Scientist: How does a nanobody grip a site that mixes exposed strand backbone, greasy side chains and opposite charges? Our target is a DUF6953 family protein from Enterobacterales.

Target sequence: MPTIDDVAEWMKSELDKSNRLYQETTVYKIKPLFGEVFVYTNANGNFSIDKKVLNKFKKLTGDYVIWE

Starting nanobody: QVQLQESGGGLVQAGGSLRLSCAASGNTFSSYLFGWYRQAPGKERELVASITSDGRTIYADSVKGRFTISRDNAKNTVYLQMNSLKPEDTAVYYCAAVRSSNSFRRVPAANVYDYWGQGTQVTVSS

The two are predicted to dock like this:
């Protein structure tokens, strides 16, 4: 069964390839690879990455990664 | 969609100061992130400083405490104030920009910026 750590490590590996991760396209990849439990629909009606996954991802990548 | 033009480079003695400007033409300056990069001969382009659309900043360790990045949305200009200049700061300095796009970016990497200026030379003599 995929874990929070599995998804976060995969996100780090994807970031390492191109130094940029777009949330929308990343969500589309997470669903088939790991399952829909790792995404949710936010208040604006858009799919977003699970907050526990994001928290782990931020710990793995440190201070040099900016969200905007 | 945006064009960038650096200015303010030149020759300065060690310990001196320079202020670089990056004038941006085009619409929606306030929606862009900006960075200053530099490249010395025979070396790879490296991050100097970056600023988000809402004013958060990141600095390379080699310039912390000496350089300050800022932006003036009313003038569509990004600045790099360089104090206590050293000969190892000698390089061509480039302004870079990317539109805010709901993404994570590893800021030291130059490939996360889509628009680049032509560069301005800074030479620090000993």
């Amino acid at each position: 069964m995929p874990t929070i750590d599995d998804v976060a490590e995969w996100m780090k590996s994807e970031l390492d390839k191109s130094n940029r991760l777009y949330q929308e396209t990343t969500v589309y990849k997470i669903k088939p690879l790991f399952g829909e439990v790792f995404v949710y629909t936010n208040a604006n009606g858009n799919f977003s990455i699970d907050k526990k996954v994001l928290n782990k991802f931020k710990k793995l990548t440190g201070d040099y990664v900016i969200w905007e | 969609q945006v064009q960038l033009q650096e200015s303010g480079g030149g020759l300065v003695q060690a310990g001196g100061s320079l202020r670089l400007s990056c004038a941006a033409s085009g619409n929606t300056f306030s929606s862009y992130l900006f960075g200053w990069y530099r490249q010395a001969p025979g070396k790879e382009r490296e991050l100097v400083a970056s600023i988000t659309s809402d004013g958060r900043t990141i600095y390379a360790d080699s310039v912390k405490g000496r350089f300050t990045i800022s932006r003036d949305n009313a003038k569509n200009t990004v600045y790099l104030q360089m104090n206590s200049l050293k000969p190892e700061d000698t390089a061509v300095y480039y302004c870079a920009a990317v539109r805010s796009s709901n993404s994570f970016r590893r800021v030291p990497a130059a490939n996360v910026y889509d628009y680049w200026g032509q560069g301005t030379q800074v030479t620090v003599s000993s």

Colleague: It has to satisfy hydrogen bonds while covering nonpolar surface. All structures and binding changes here come from computation, not experiment. Numbering runs sequentially along each chain, and every edit is made in the binder's best version so far, the parent.

Scientist: The first mutant carries R106S and A109L. Arg106 hydrogen-bonds to target Asn19, pairs with Asp16 and touches Leu15 and Val65; Ala109 rests against Asn19.

Colleague: It ranks far worse, with no reliable binding geometry. Serine may be too short, or leucine too bulky.

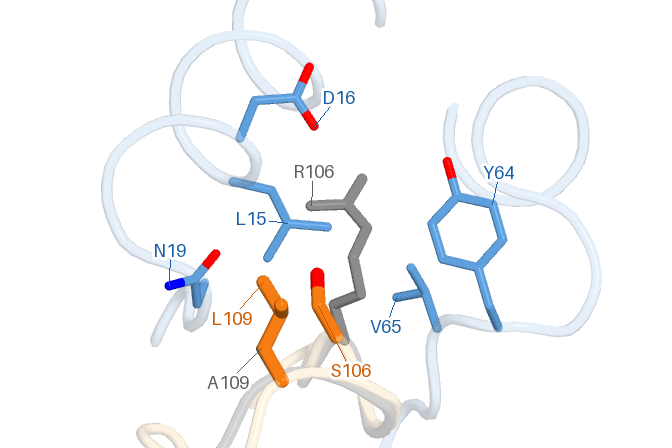
R106S and A109L near target Asp16 and Asn19, with old side chains gray, new ones orange and target residues blue. Here and below, any dashes link polar atoms that lie close in one sampled model; the text goes by what most predictions agree on, which may be fewer bonds.

Scientist: What about N102L with A109I? Asn102 touches target Trp67 and makes backbone bonds with Gln23 and Glu68.

Colleague: Predicted affinity is far lower, and the complex is uncertain. Enlarging Ala109 is again a suspect, though never isolated.

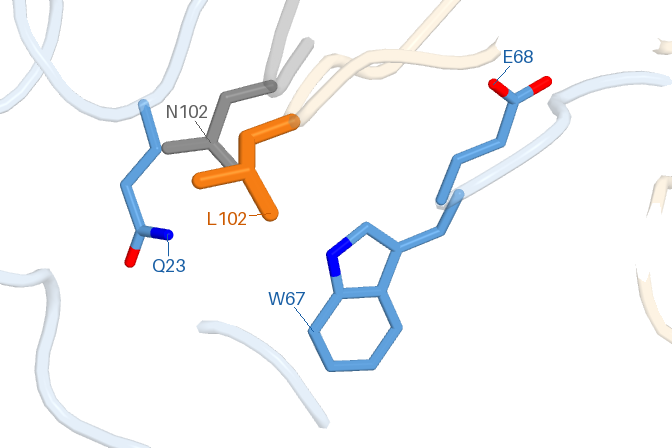
N102L beside target Gln23, Trp67 and Glu68.

Scientist: And S100A, R106P and V112I? Ser100 touches target Glu68, while Val112 meets Asn19 and bonds to Arg20.

Colleague: This is predicted to bind far worse, with no dependable placement. Proline lacks an amide hydrogen, so it could disrupt backbone pairing with target Asn19.

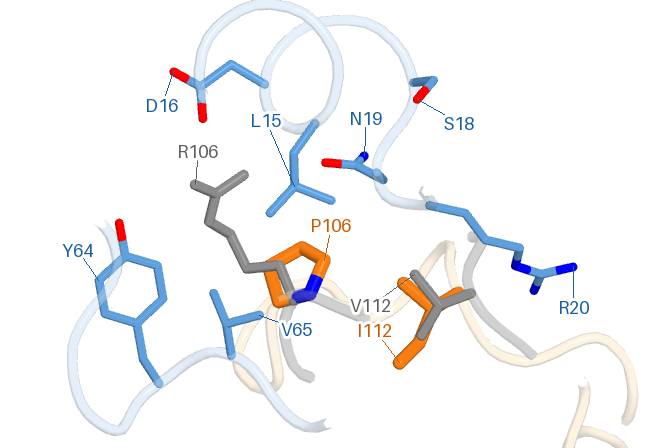
R106P and V112I near target Asn19 and Arg20.

Scientist: Next come S53T and R106N. Ser53 hydrogen-bonds to target Glu68.

Colleague: Predicted affinity increases, making this the parent. Thr53 keeps those bonds and adds close contact. Asn106 gives up the salt bridge but retains its bonds to target Asn19, suggesting that those matter more than charge.

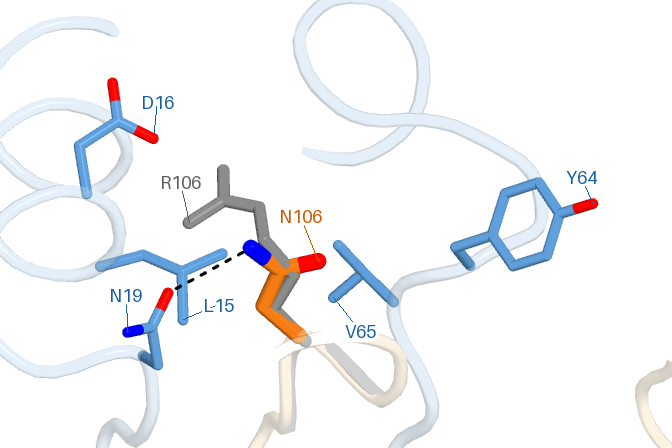
R106N near target Leu15, Asp16 and Asn19.

Scientist: How about R56K with N106L? Arg56 forms a salt bridge with target Glu68.

Colleague: It ranks far worse and finds no trustworthy fit. Leucine's side chain cannot hydrogen-bond to target Asn19, although Lys56 may share the blame.

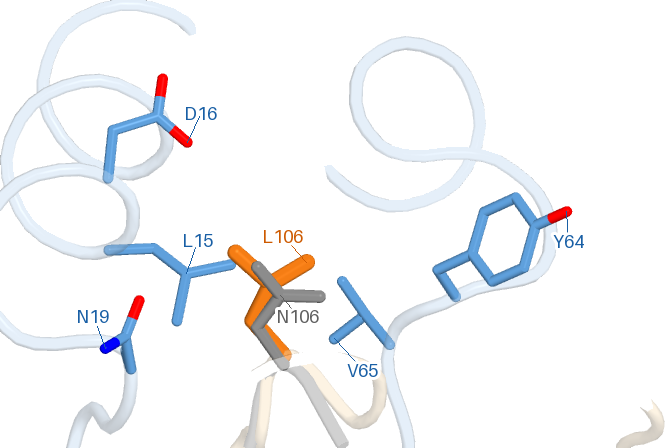
N106L near target Asn19 and Val65.

Scientist: Take N102G, R105L and P108R. Asn102 now also hydrogen-bonds to target Trp67. Arg105 bonds to the backbone of Ile66 and Glu68 and sits near Arg20; Pro108 touches Tyr64.

Colleague: Predicted affinity is higher, and all three carry forward. Gly102 keeps only its backbone bonds, Leu105 lies against target Arg20, and Arg108 hydrogen-bonds to Tyr64. Relieving repulsion between arginines plausibly contributes.

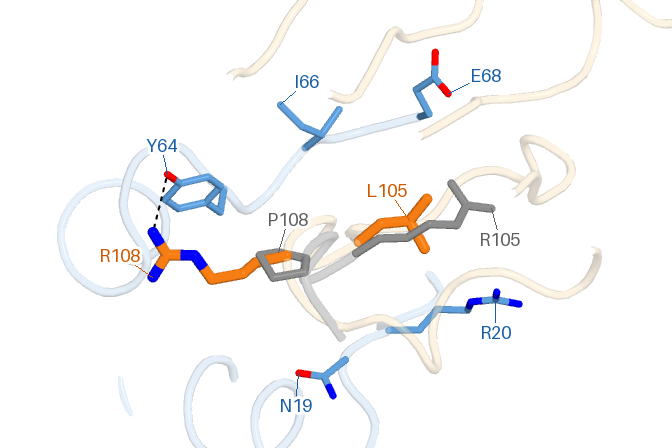
R105L and P108R with target Arg20, Tyr64 and Ile66.

Scientist: What does Y59F do? Tyr59 only grazes target Tyr64.

Colleague: Predicted affinity is essentially unchanged, so the parent stays. Phenylalanine is equally peripheral, suggesting the hydroxyl contributes little.

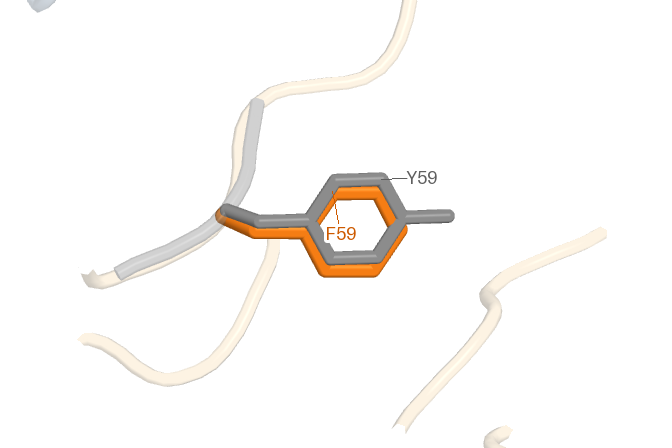
Y59F, with no target residue near enough to draw.

Scientist: Consider F104G, L105G and D114V. Phe104 nestles among target Leu54, Phe57 and Trp67. Leu105 touches Arg20, which forms a salt bridge with our Asp114.

Colleague: Predicted affinity drops sharply, and no convincing complex emerges. Emptying a hydrophobic pocket, loosening the loop and removing an ion pair could each cost binding.

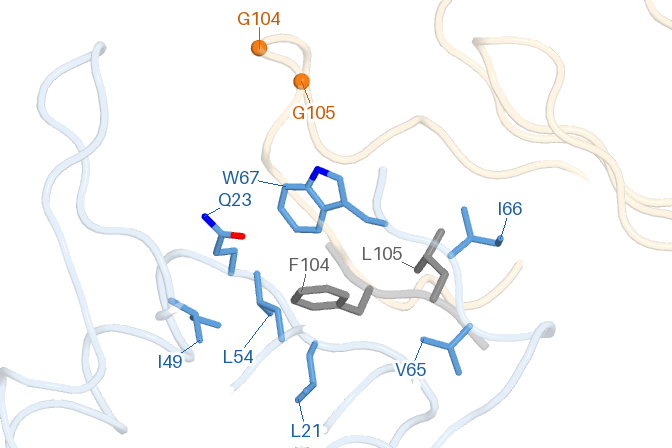
F104G and L105G laid onto the earlier design's pose, near target Leu21, Leu54 and Trp67.

Scientist: And R56I, Y59F and A109G? Arg56 engages target Glu68 and the Trp67 backbone; Tyr59 skims Tyr64, and Ala109 meets Asn19.

Colleague: It ranks about level and isn't kept. Ile56 has no lasting contact, Gly109 hardly reaches target Asn19, and Phe59's backbone bonds to Tyr64. Arg56's salt bridge seems dispensable in this combination.

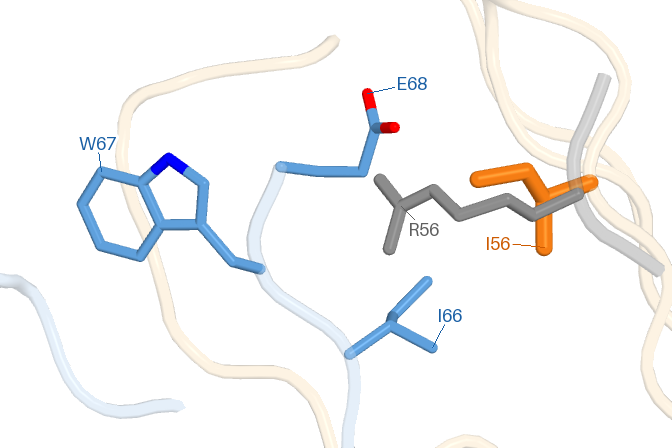
R56I near target Trp67 and Glu68.

Scientist: What of V98S? Val98 just brushes target Arg20.

Colleague: No real change is predicted, and the parent stands. Serine stays just as marginal, probably too distant for polarity to count.

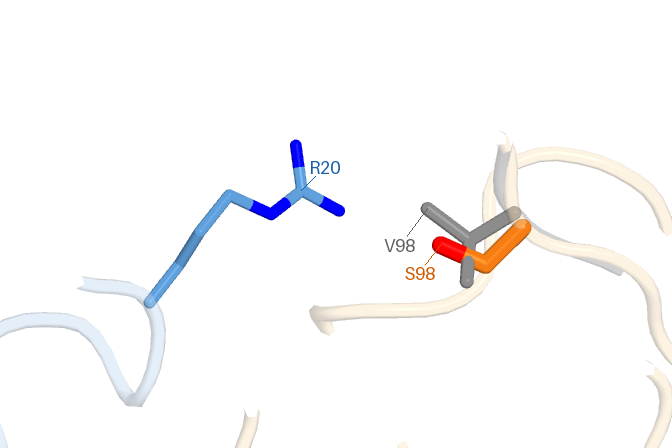
V98S beside target Arg20.

Scientist: Now D54E with S100H. Asp54 lies near the like-charged target Glu68, which Ser100 touches.

Colleague: The pair is expected to hurt. His100 bonds to target Glu68's backbone, Glu54 scarcely reaches that residue, and our Arg56 loses its bonds. Since Ile56 lacks those too, the contacts don't fully explain the decline.

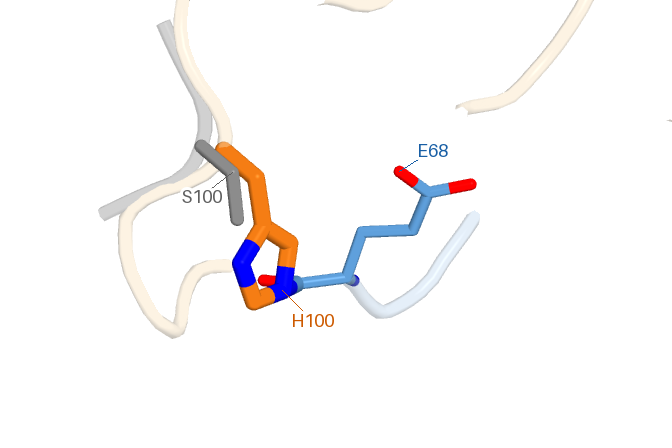
S100H beside target Glu68.

Scientist: How do S101N and R108Y fare? Ser101 lightly contacts target Tyr22 and Glu68; Arg108 hydrogen-bonds to Tyr64.

Colleague: The mutant is predicted to bind far worse. Asn101 leans on target Tyr22. Tyr108 touches Tyr64 without the hydrogen bond, while our Leu47 and Ile58 lose hold of that ring, perhaps displaced by the new aromatic.

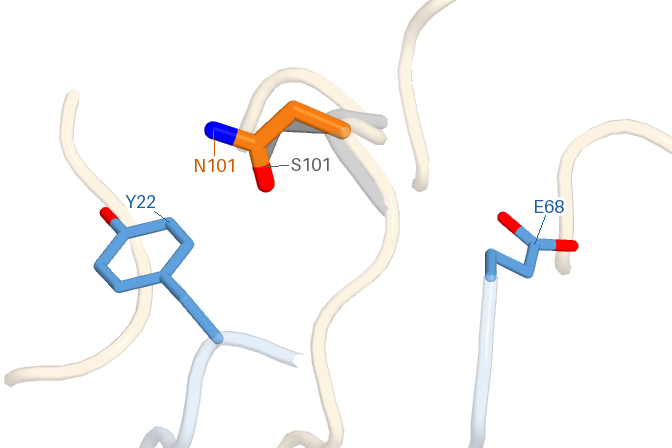
S101N near target Tyr22 and Glu68.

Scientist: Suppose S100H comes with S103G and N111H. Ser103 touches target Tyr22 and pairs with Glu68's backbone; Asn111 hydrogen-bonds to Asn19.

Colleague: The ranking hardly moves, so we keep the parent. His100 spreads across target Arg20, Tyr22 and Glu68, possibly offsetting Gly103's lost Tyr22 contact and His111's disengagement.

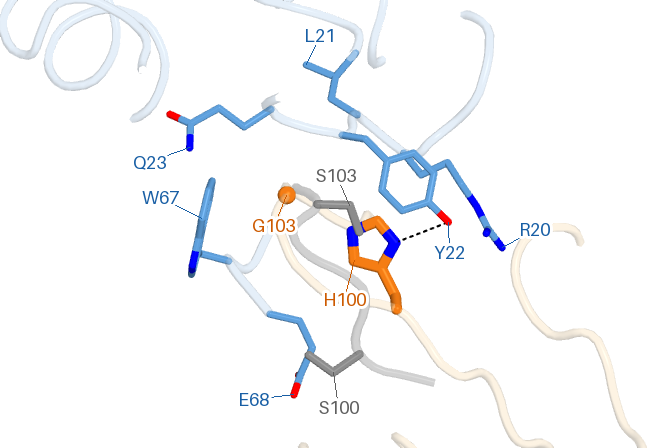
S103G and S100H near target Arg20, Tyr22 and Glu68.

Scientist: And V112I alone? Val112 meets target Asn19, and its backbone bonds to Arg20.

Colleague: It ranks better and becomes the parent. Ile112 still touches target Asn19, though without the Arg20 bond here. Our Asn106 gains contact with target Val65, and our Asn111 bonds to target Ser18, so the extra carbon may settle the loop.

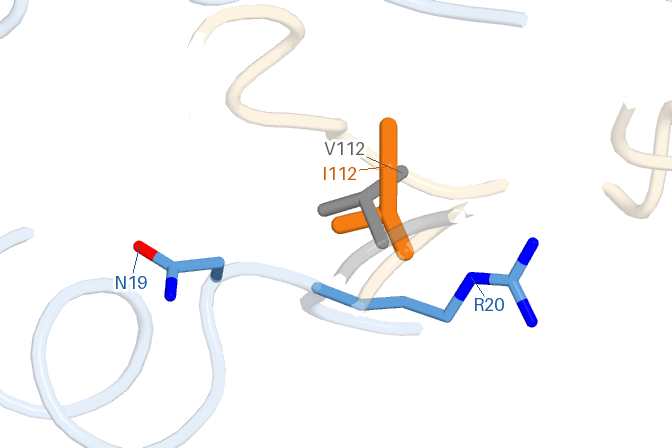
V112I beside target Asn19 and Arg20.

Scientist: What about L33M with F104W? Leu33 touches target Ile66 and Glu68; Phe104 sits among Leu21, Leu54, Phe57 and Trp67.

Colleague: Together they are expected to help, and both are retained. Met33 keeps the same partners, while Trp104 additionally reaches target Met11, Gln23 and Ile49. Better pocket filling is the likely reason, although methionine's share is unknown.

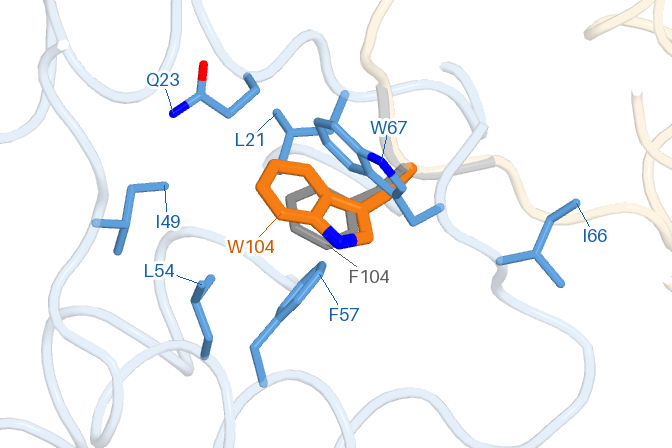
F104W among target Leu21, Ile49, Leu54, Phe57 and Trp67.

Scientist: Then R56K with S103I? Arg56 still holds target Trp67 and Glu68, and Ser103 rests on Tyr22.

Colleague: Predicted affinity decreases steeply. Lys56 makes no stable contact. Ile103 adds target Arg20, but our Ser101 leaves Tyr22, and our Thr53 and Leu105 stop pressing against Glu68. Branching at 103 may crowd the loop.

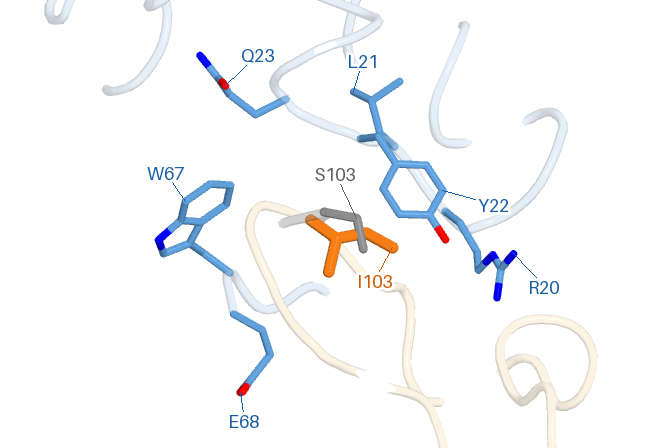
S103I near target Arg20, Tyr22 and Glu68.

Scientist: Does L105I matter? Leu105 touches target Arg20 and Glu68 and pairs with Ile66's backbone.

Colleague: It is predicted to bind about equally, leaving the parent in place. Ile105 keeps the backbone bond and trades contact with target Glu68 for Ile66, apparently an even exchange.

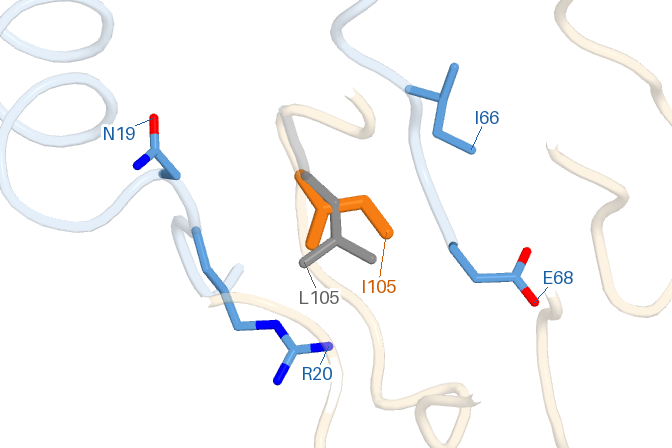
L105I near target Arg20, Ile66 and Glu68.

Scientist: And Y59E, S103T and N111Y? Tyr59's backbone bonds to target Tyr64, Ser103 touches Tyr22, and Asn111 bonds to Ser18 and Asn19.

Colleague: Predicted affinity is lower. Glu59 loses its bond, while Thr103 and Tyr111 gain contacts around target Arg20. As with Ile103, our Ser101 leaves target Tyr22 and our Leu105 leaves Glu68, hinting again at crowding, though other edits accompany both.

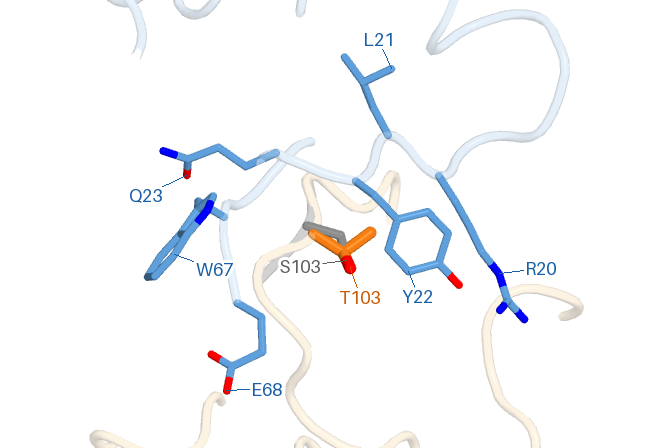
S103T near target Arg20, Leu21 and Tyr22.

Scientist: Which design comes out best?

Colleague: The one carrying L33M, S53T, N102G, F104W, R105L, R106N, P108R and V112I. It ranks far better than the start, with a confidently modelled interface.

Final nanobody: QVQLQESGGGLVQAGGSLRLSCAASGNTFSSYMFGWYRQAPGKERELVASITTDGRTIYADSVKGRFTISRDNAKNTVYLQMNSLKPEDTAVYYCAAVRSSGSWLNVRAANIYDYWGQGTQVTVSS

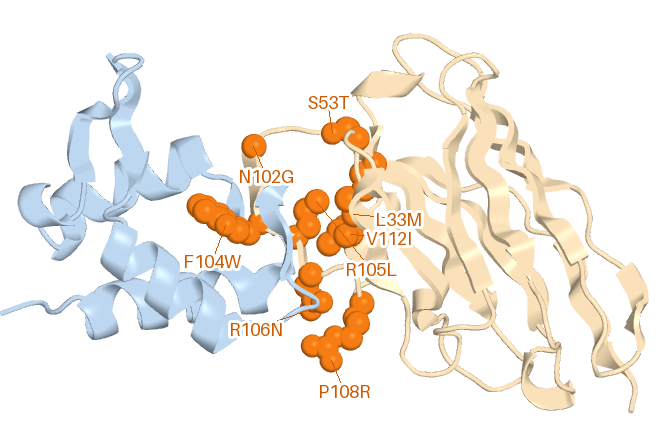
The final complex, with the target pale blue, the binder pale orange and changed side chains as orange spheres.

Scientist: So what does this target want?

Colleague: The predictions favor a CDR3 whose residues 102 to 107 pair with the target's backbone, around a large aromatic at 104 that fills the pocket lined by target Leu21, Leu54, Phe57 and Trp67. In the binder, they prefer small residues at 102, 103 and 109, an aliphatic one at 105, asparagine at 106 and isoleucine at 112. The best design also meets target Glu68 with Thr53 and Arg56, Tyr64 with Ile58 and Arg108, and Arg20 with Asp114.

They argue against stripping the side chains from 104 and 105, branching at 103, bulk at 109, tyrosine at 108, lysine at 56, and serine, proline or leucine at 106. Those warnings all come from combined edits, so each remains an inference.